Mutating a minibinder against ribosome-recycling factor

The target is ribosome-recycling factor from the Patescibacteria group.

Target sequence: MNVVKNNQVVFDKAIDFLKQDISSLRTGRATPALVEDIVVEAYGGKQPLKAVASISVADAKTINVDPWDKGLSQAVESAIRNSDLGINPVNDGKLIRLPLPELNAERRQELIKVLHKKLEHARITLRKIREDVRTEIDKLEKAKEISEDEKFNEQDELEKLVKEYNDQVKEIGEEKEKEITTI

Starting binder: SEREESEELGELMDEIARRAEEVYEEDPEEVKLLSILFEFVYSYYLLRKEPTEENREEFKELYEKVSTPEYEKYKDTVEEIEERAKKYLNQ

Here is the predicted structure of the unmutated complex.
Amino acid sequence: MNVVKNNQVVFDKAIDFLKQDISSLRTGRATPALVEDIVVEAYGGKQPLKAVASISVADAKTINVDPWDKGLSQAVESAIRNSDLGINPVNDGKLIRLPLPELNAERRQELIKVLHKKLEHARITLRKIREDVRTEIDKLEKAKEISEDEKFNEQDELEKLVKEYNDQVKEIGEEKEKEITTI
Amino acid sequence: SEREESEELGELMDEIARRAEEVYEEDPEEVKLLSILFEFVYSYYLLRKEPTEENREEFKELYEKVSTPEYEKYKDTVEEIEERAKKYLNQ
């Protein structure tokens, strides 16, 4: 039985948690969620922006809004401008572009400190999983369910797997830090 | 023996990980030191198993990080691992 392979899903869950955890860091990155619930006056009533327009991300700092009814363009622009998000819409004749405001340097450094704490939490989680798997391997060998040779082979496979996941944490952290520092 | 060293290194890495978990909330600077120390010991574990250029470069990079004054209290561990690693670094 391959104990290390059977536990790979636990390592995968730790990485998935890290990715979700750092996605909550507000970076000022463009997402449709930032604007989709802005209230627009349309058709004699109040509608959320997502109900009257296609919302897409043009790049890290820009959201595109394309009203399904072009007669709503001014209402959409006014709703966004009045929304207190600090967004000044730009209409280029085809769609409405929403440039996002910049993060200041102080906020950026705060986000980096929080990121590094979350990365350390992920590393500790991976090491705890490693310890649990090592304990499982040792128990199986002591119970004679695996041989001493199988124990050492499983331990070597575990250390290779841990390295792969530690490398993923490093890469995820570098990508997020780059995102923070280039916005 | 090779197996005795594997057991010794595994136990050392376990000890480092437990200390980091113990102080995680109370001493984030110590957690950072222990995290890098773990990676340093780990890079030696892998280097002795597969003395590739990639593994030599990773060991050397981590050795530089653990050779700073912050690691004085771990100096005996750092020096012993570096001494053992020397025979794998001369390629």

All structures and effects on binding described here are computed predictions, not measurements.

The first trial mutates Glu11 to Gln in the binder's first helix, where the glutamate only grazes target Arg134. Introducing Gln is predicted to keep affinity about the same. The contact remains marginal, so the negative charge seems to contribute little, and the starting design stays the running best.

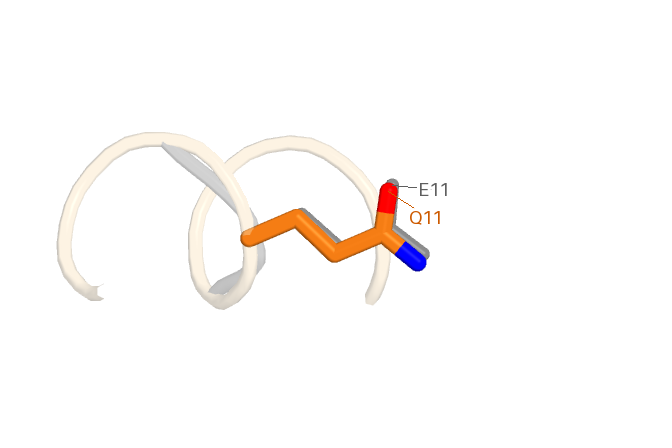
Glu11 to Gln, with no target residue near enough to draw; close-ups show the old side chain in gray, the new one in orange and target residues in blue. Each close-up shows one of several predicted models, with close polar atoms joined by dashes; a bond that most other predictions lack is treated as absent in the text.

The next trial takes the same peripheral residue from Glu11 to Ser. Given this mutation, the variant is expected to roughly equal the running best in binding. Serine also just brushes target Arg134, and binder Arg3 picks up packing against target Asp149. Side-chain length apparently matters little here either, and Glu11 stays.

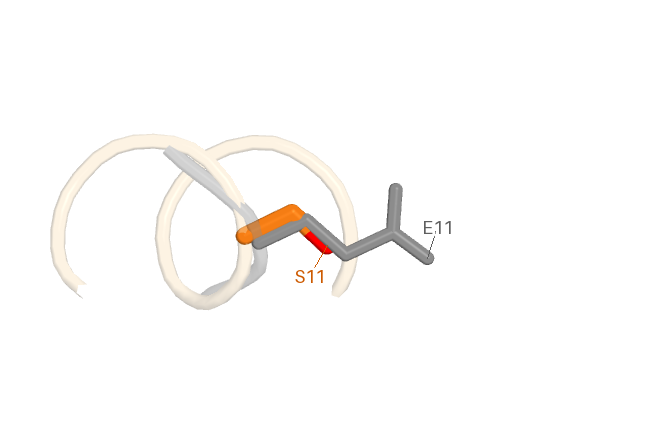
Glu11 to Ser, with no target residue close enough to show.

Now Arg3 goes to Phe. This first-helix arginine forms a salt bridge with target Asp149 and rests against Phe152. Grafting Phe onto the running best greatly loosens its predicted grip. No reliable bound structure emerges, so there are no new contacts to read. A ring could in principle pack on Phe152, but it cannot pair with an aspartate, which may be the problem.

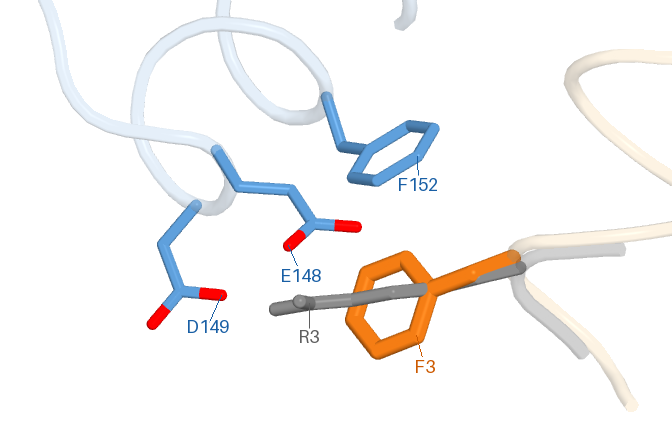
Arg3 to Phe, with target Glu148, Asp149 and Phe152.

Further along that helix, Arg18 both lies against target Glu131 and pairs with its charge. For the Arg18 to Met variant, predicted binding is far weaker than that of the running best. The model cannot place it with confidence. Methionine keeps a long, flexible chain but has no charge, which points to the salt bridge as the important loss.

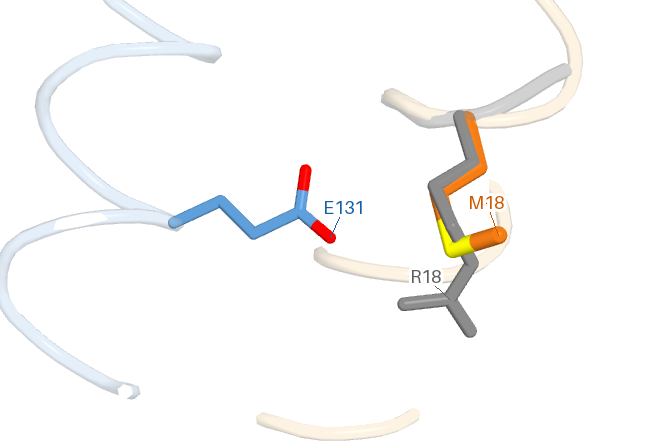
Arg18 to Met, overlaid on the earlier design's pose, with target Glu131.

In the binder's second helix, Ser35 hydrogen bonds to target Glu120 and Arg127. Introducing Ser35 to Val sharply lowers predicted affinity, and the binding mode becomes uncertain. Valine has no hydroxyl for either bond, and its branched hydrocarbon probably fits poorly between two charged side chains.

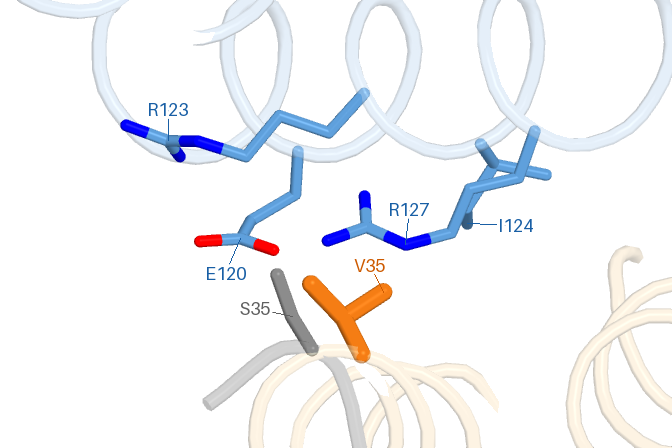
Ser35 to Val, with target Glu120, Arg123, Ile124 and Arg127.

Glu50, in a binder loop, forms a salt bridge with target Lys160. Given Glu50 to Ile, the variant is expected to bind about as well as the running best. Isoleucine makes no lasting contact with the target, so this bridge looks dispensable, perhaps because a loop charge is nearly as well served by water. With no gain, the mutation is not kept.

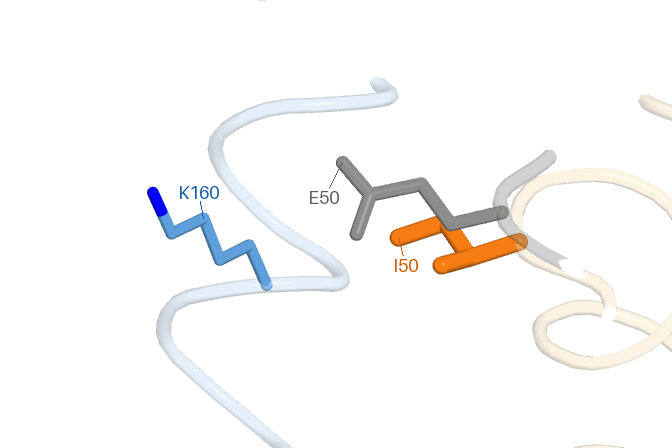
Glu50 to Ile, with target Lys160.

Back at the arginine paired with target Glu131, the next mutation is Arg18 to Leu. Grafting it onto the running best is predicted to loosen the grip severely. Again there is no trustworthy complex. Two differently shaped hydrophobic residues now fare alike, strengthening the inference that Glu131 needs a charged partner.

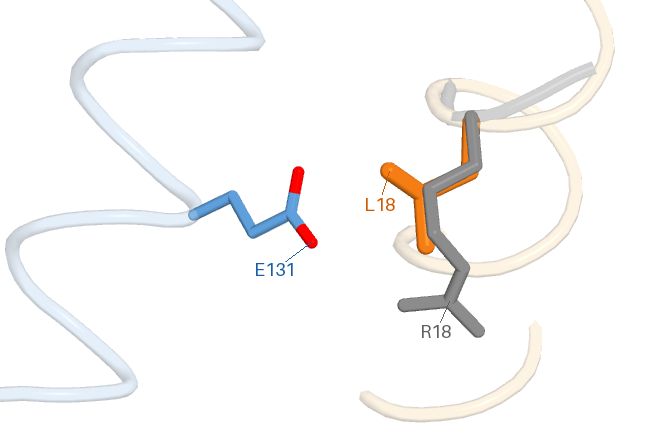
Arg18 to Leu, overlaid on the earlier design's pose, with target Glu131.

Binder Glu21, in the first helix, sits close to the like charge of target Glu131. With Glu21 to Asp, computed binding is weaker than that of the running best. The shorter acid forms a salt bridge with target Lys128, which looks favorable, so the contacts do not explain the result. Aspartate's poorer helix propensity is one possibility. Glu21 stays.

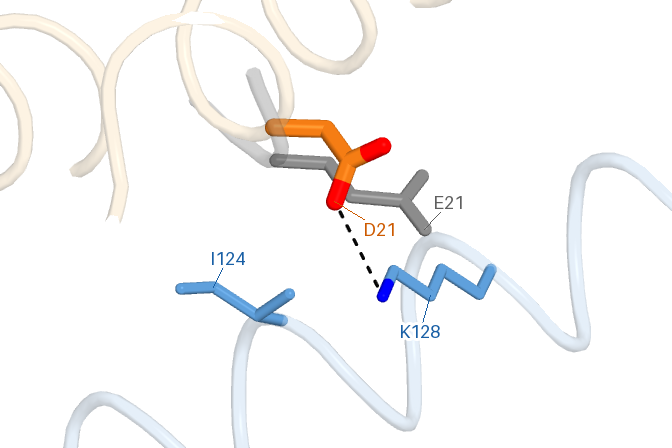
Glu21 to Asp, with target Ile124 and Lys128.

Lys32, in the binder's second helix, has no consistent contact with the target. Introducing Lys32 to Pro raises predicted affinity. The proline packs against target Glu120, and binder Arg3 gains packing on Asp149, though that also happened with Ser11 to no benefit. Proline often disrupts helices, but here its compact ring may add useful contact or fix the local backbone in a suitable shape. This variant becomes the running best.

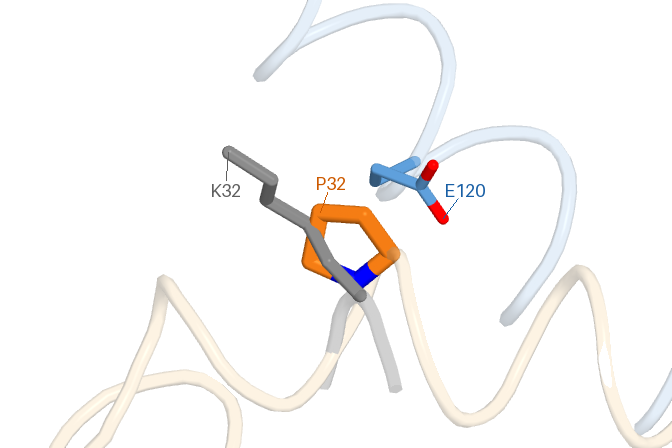
Lys32 to Pro, with target Glu120.

Also in the second helix, Tyr45 hydrogen bonds to target Asp156 and packs on Glu159. Given Tyr45 to Phe, the variant is expected to fall far short of the running best. The ring still meets Glu159, but the hydrogen bond is gone, as is the packing of binder Arg3 on Asp149 and binder Glu21 on Lys128. In this design the hydroxyl seems to help seat the binder, so it stays.

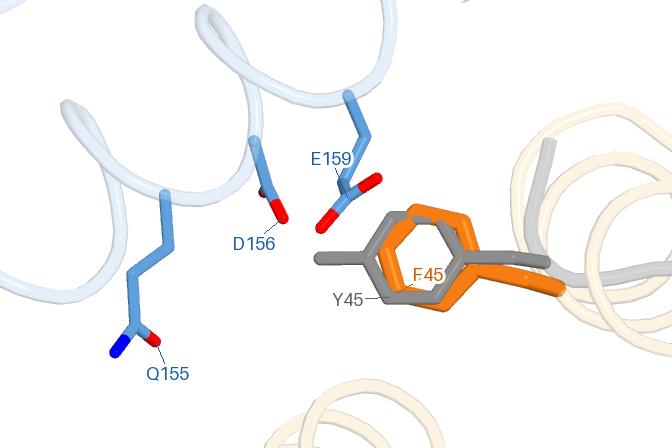
Tyr45 to Phe, with target Gln155, Asp156 and Glu159.

Ala20, in the binder's first helix, makes only faint contact with target Ile124 and Arg127. Grafting Ala20 to Met onto the running best loosens the predicted grip drastically, leaving no dependable pose. A likely reading is that alanine fits a narrow gap where methionine has no room. Light contact does not necessarily mean free space.

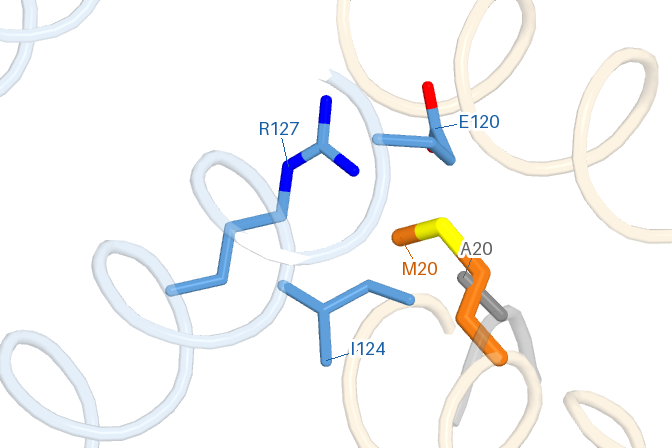
Ala20 to Met, with target Glu120, Ile124 and Arg127.

One helical turn earlier, Ala17 packs on target Arg127. For the Ala17 to Asn variant, predicted binding is stronger than that of the running best. Asparagine keeps that packing and adds a hydrogen bond to the backbone of target Ile124, a plausible source of the gain. Nearby, binder Met13 packs on Arg130, and binder Asp14 comes up against Glu131 despite their like charges. Binder Glu21 is no longer close to Glu131, and Pro32 loses its Glu120 contact. Asn17 joins Pro32 in the running best.

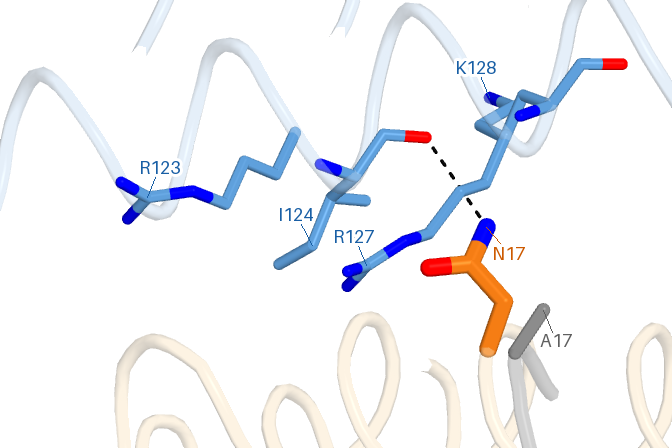
Ala17 to Asn, with target Arg123, Ile124, Arg127 and Lys128.

Binder Asp14 now has mixed surroundings: salt bridges with target Arg130 and Arg134, but also that contact with acidic Glu131. Introducing Asp14 to Val lowers predicted affinity by a large margin. Valine retains only the Glu131 packing, and the binder shifts. Its Arg3 loses target Asp149 and Phe152, and its Glu7 loses the bridge to Lys151, although its Tyr42 gains a hydrogen bond to Glu159. The two arginine bridges appear to anchor the helix and outweigh the repulsion, so Asp14 stays.

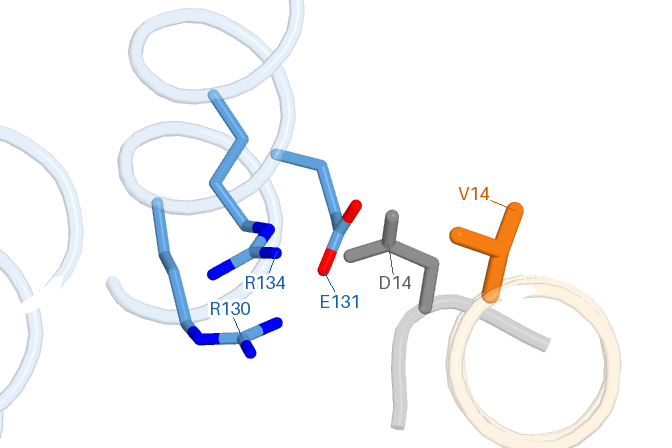
Asp14 to Val, with target Arg130, Glu131 and Arg134.

The next trial lengthens the binder amide that bonds to the backbone of target Ile124 and packs on Arg127. Given Asn17 to Gln, the variant is expected to bind far less well than the running best. Glutamine still touches Arg127 but misses the backbone bond. Among other rearrangements, binder Glu7 and Met13 lose their packing on Phe152 and Arg130. The extra methylene probably overshoots a site that accommodates alanine and suits asparagine better. Asn17 stays.

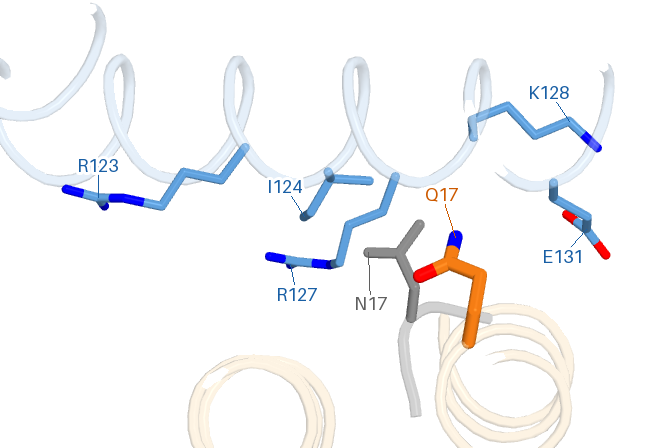
Asn17 to Gln, with target Arg123, Ile124, Arg127, Lys128 and Glu131.

In the binder's second helix, Tyr42 hydrogen bonds to the backbone of target Glu159 and packs on Glu159 and Lys163. Grafting Tyr42 to Leu onto the running best improves its predicted grip. Leucine keeps both packing contacts without the hydrogen bond. Elsewhere, binder Ser6 meets Phe152, Asn17 adds a hydrogen bond to Arg127 and Pro32 regains Glu120, while binder Glu39 loses a salt bridge with Arg127. The smaller side chain may let the binder settle more snugly while still covering the hydrocarbon stems of Glu159 and Lys163. Leu42 is carried forward.

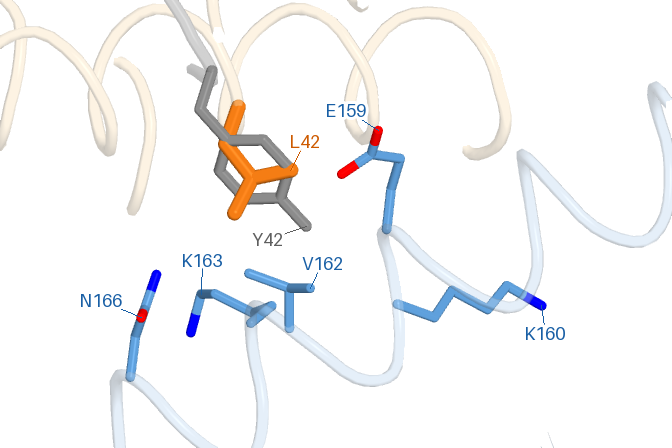
Tyr42 to Leu, with target Glu159, Lys160, Val162, Lys163 and Asn166.

Tyr45 to Phe is now tried with Asn17 and Leu42 in place. Here the tyrosine hydrogen bonds to target Asp156 and packs on both Asp156 and Glu159. The variant's computed binding is on par with that of the running best. Phenylalanine keeps only the Glu159 contact. Binder Asn17 gains packing on Ile124, while binder Glu50 loses its bridge to Lys160 and Glu58 its packing on Lys163. Since the same mutation was so costly earlier, the hydroxyl's value seems to depend on context. The two intervening mutations may together make it less necessary, though neither can be singled out. Tyr45 is retained.

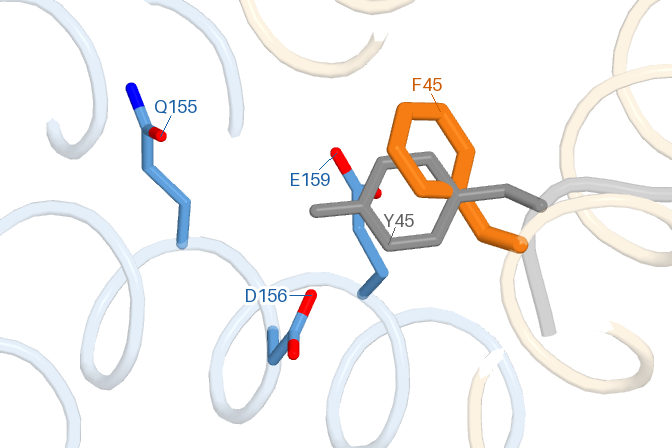
Tyr45 to Phe in the design carrying Leu42, with target Gln155, Asp156 and Glu159.

The best design overall carries Ala17 to Asn, Lys32 to Pro and Tyr42 to Leu. It has a confidently modelled interface and is predicted to bind far better than the starting binder.

Final binder: SEREESEELGELMDEINRRAEEVYEEDPEEVPLLSILFEFVLSYYLLRKEPTEENREEFKELYEKVSTPEYEKYKDTVEEIEERAKKYLNQ

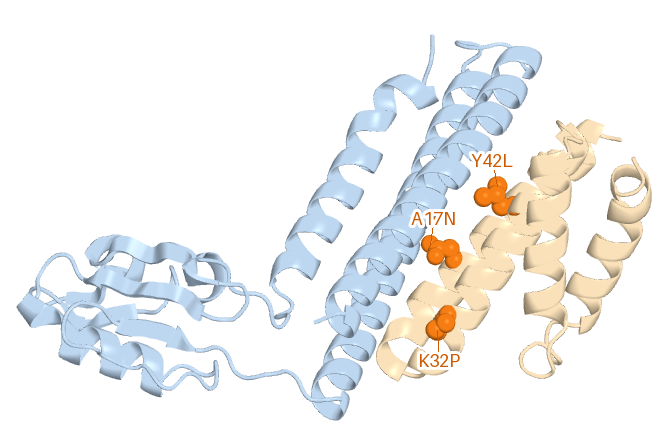
The whole final complex, with the target in pale blue, the binder in pale orange and the side chains that differ from the start as orange spheres.

On this highly charged helical surface, the predictions favor complementary charges along the binder's first helix: Arg3 for target Asp149, Asp14 for Arg130 and Arg134, and Arg18 for Glu131. Around target Glu120, Ile124 and Arg127, they favor compact binder residues: Asn17 and Ser35 for hydrogen bonding, Ala20 for fit and Pro32 for packing or backbone shape. Against target Glu159 and Lys163, a medium hydrophobic residue such as Leu42 is preferred to tyrosine. Binder Tyr45 is the safer partner for target Asp156, although its hydroxyl is not always needed.

The predictions argue against hydrophobic replacements at binder positions 3, 14, 18 and 35, long side chains at 17 and 20, and shortening Glu21 to Asp. Binder positions 11 and 50 tolerate the changes tried but show no predicted gain from them.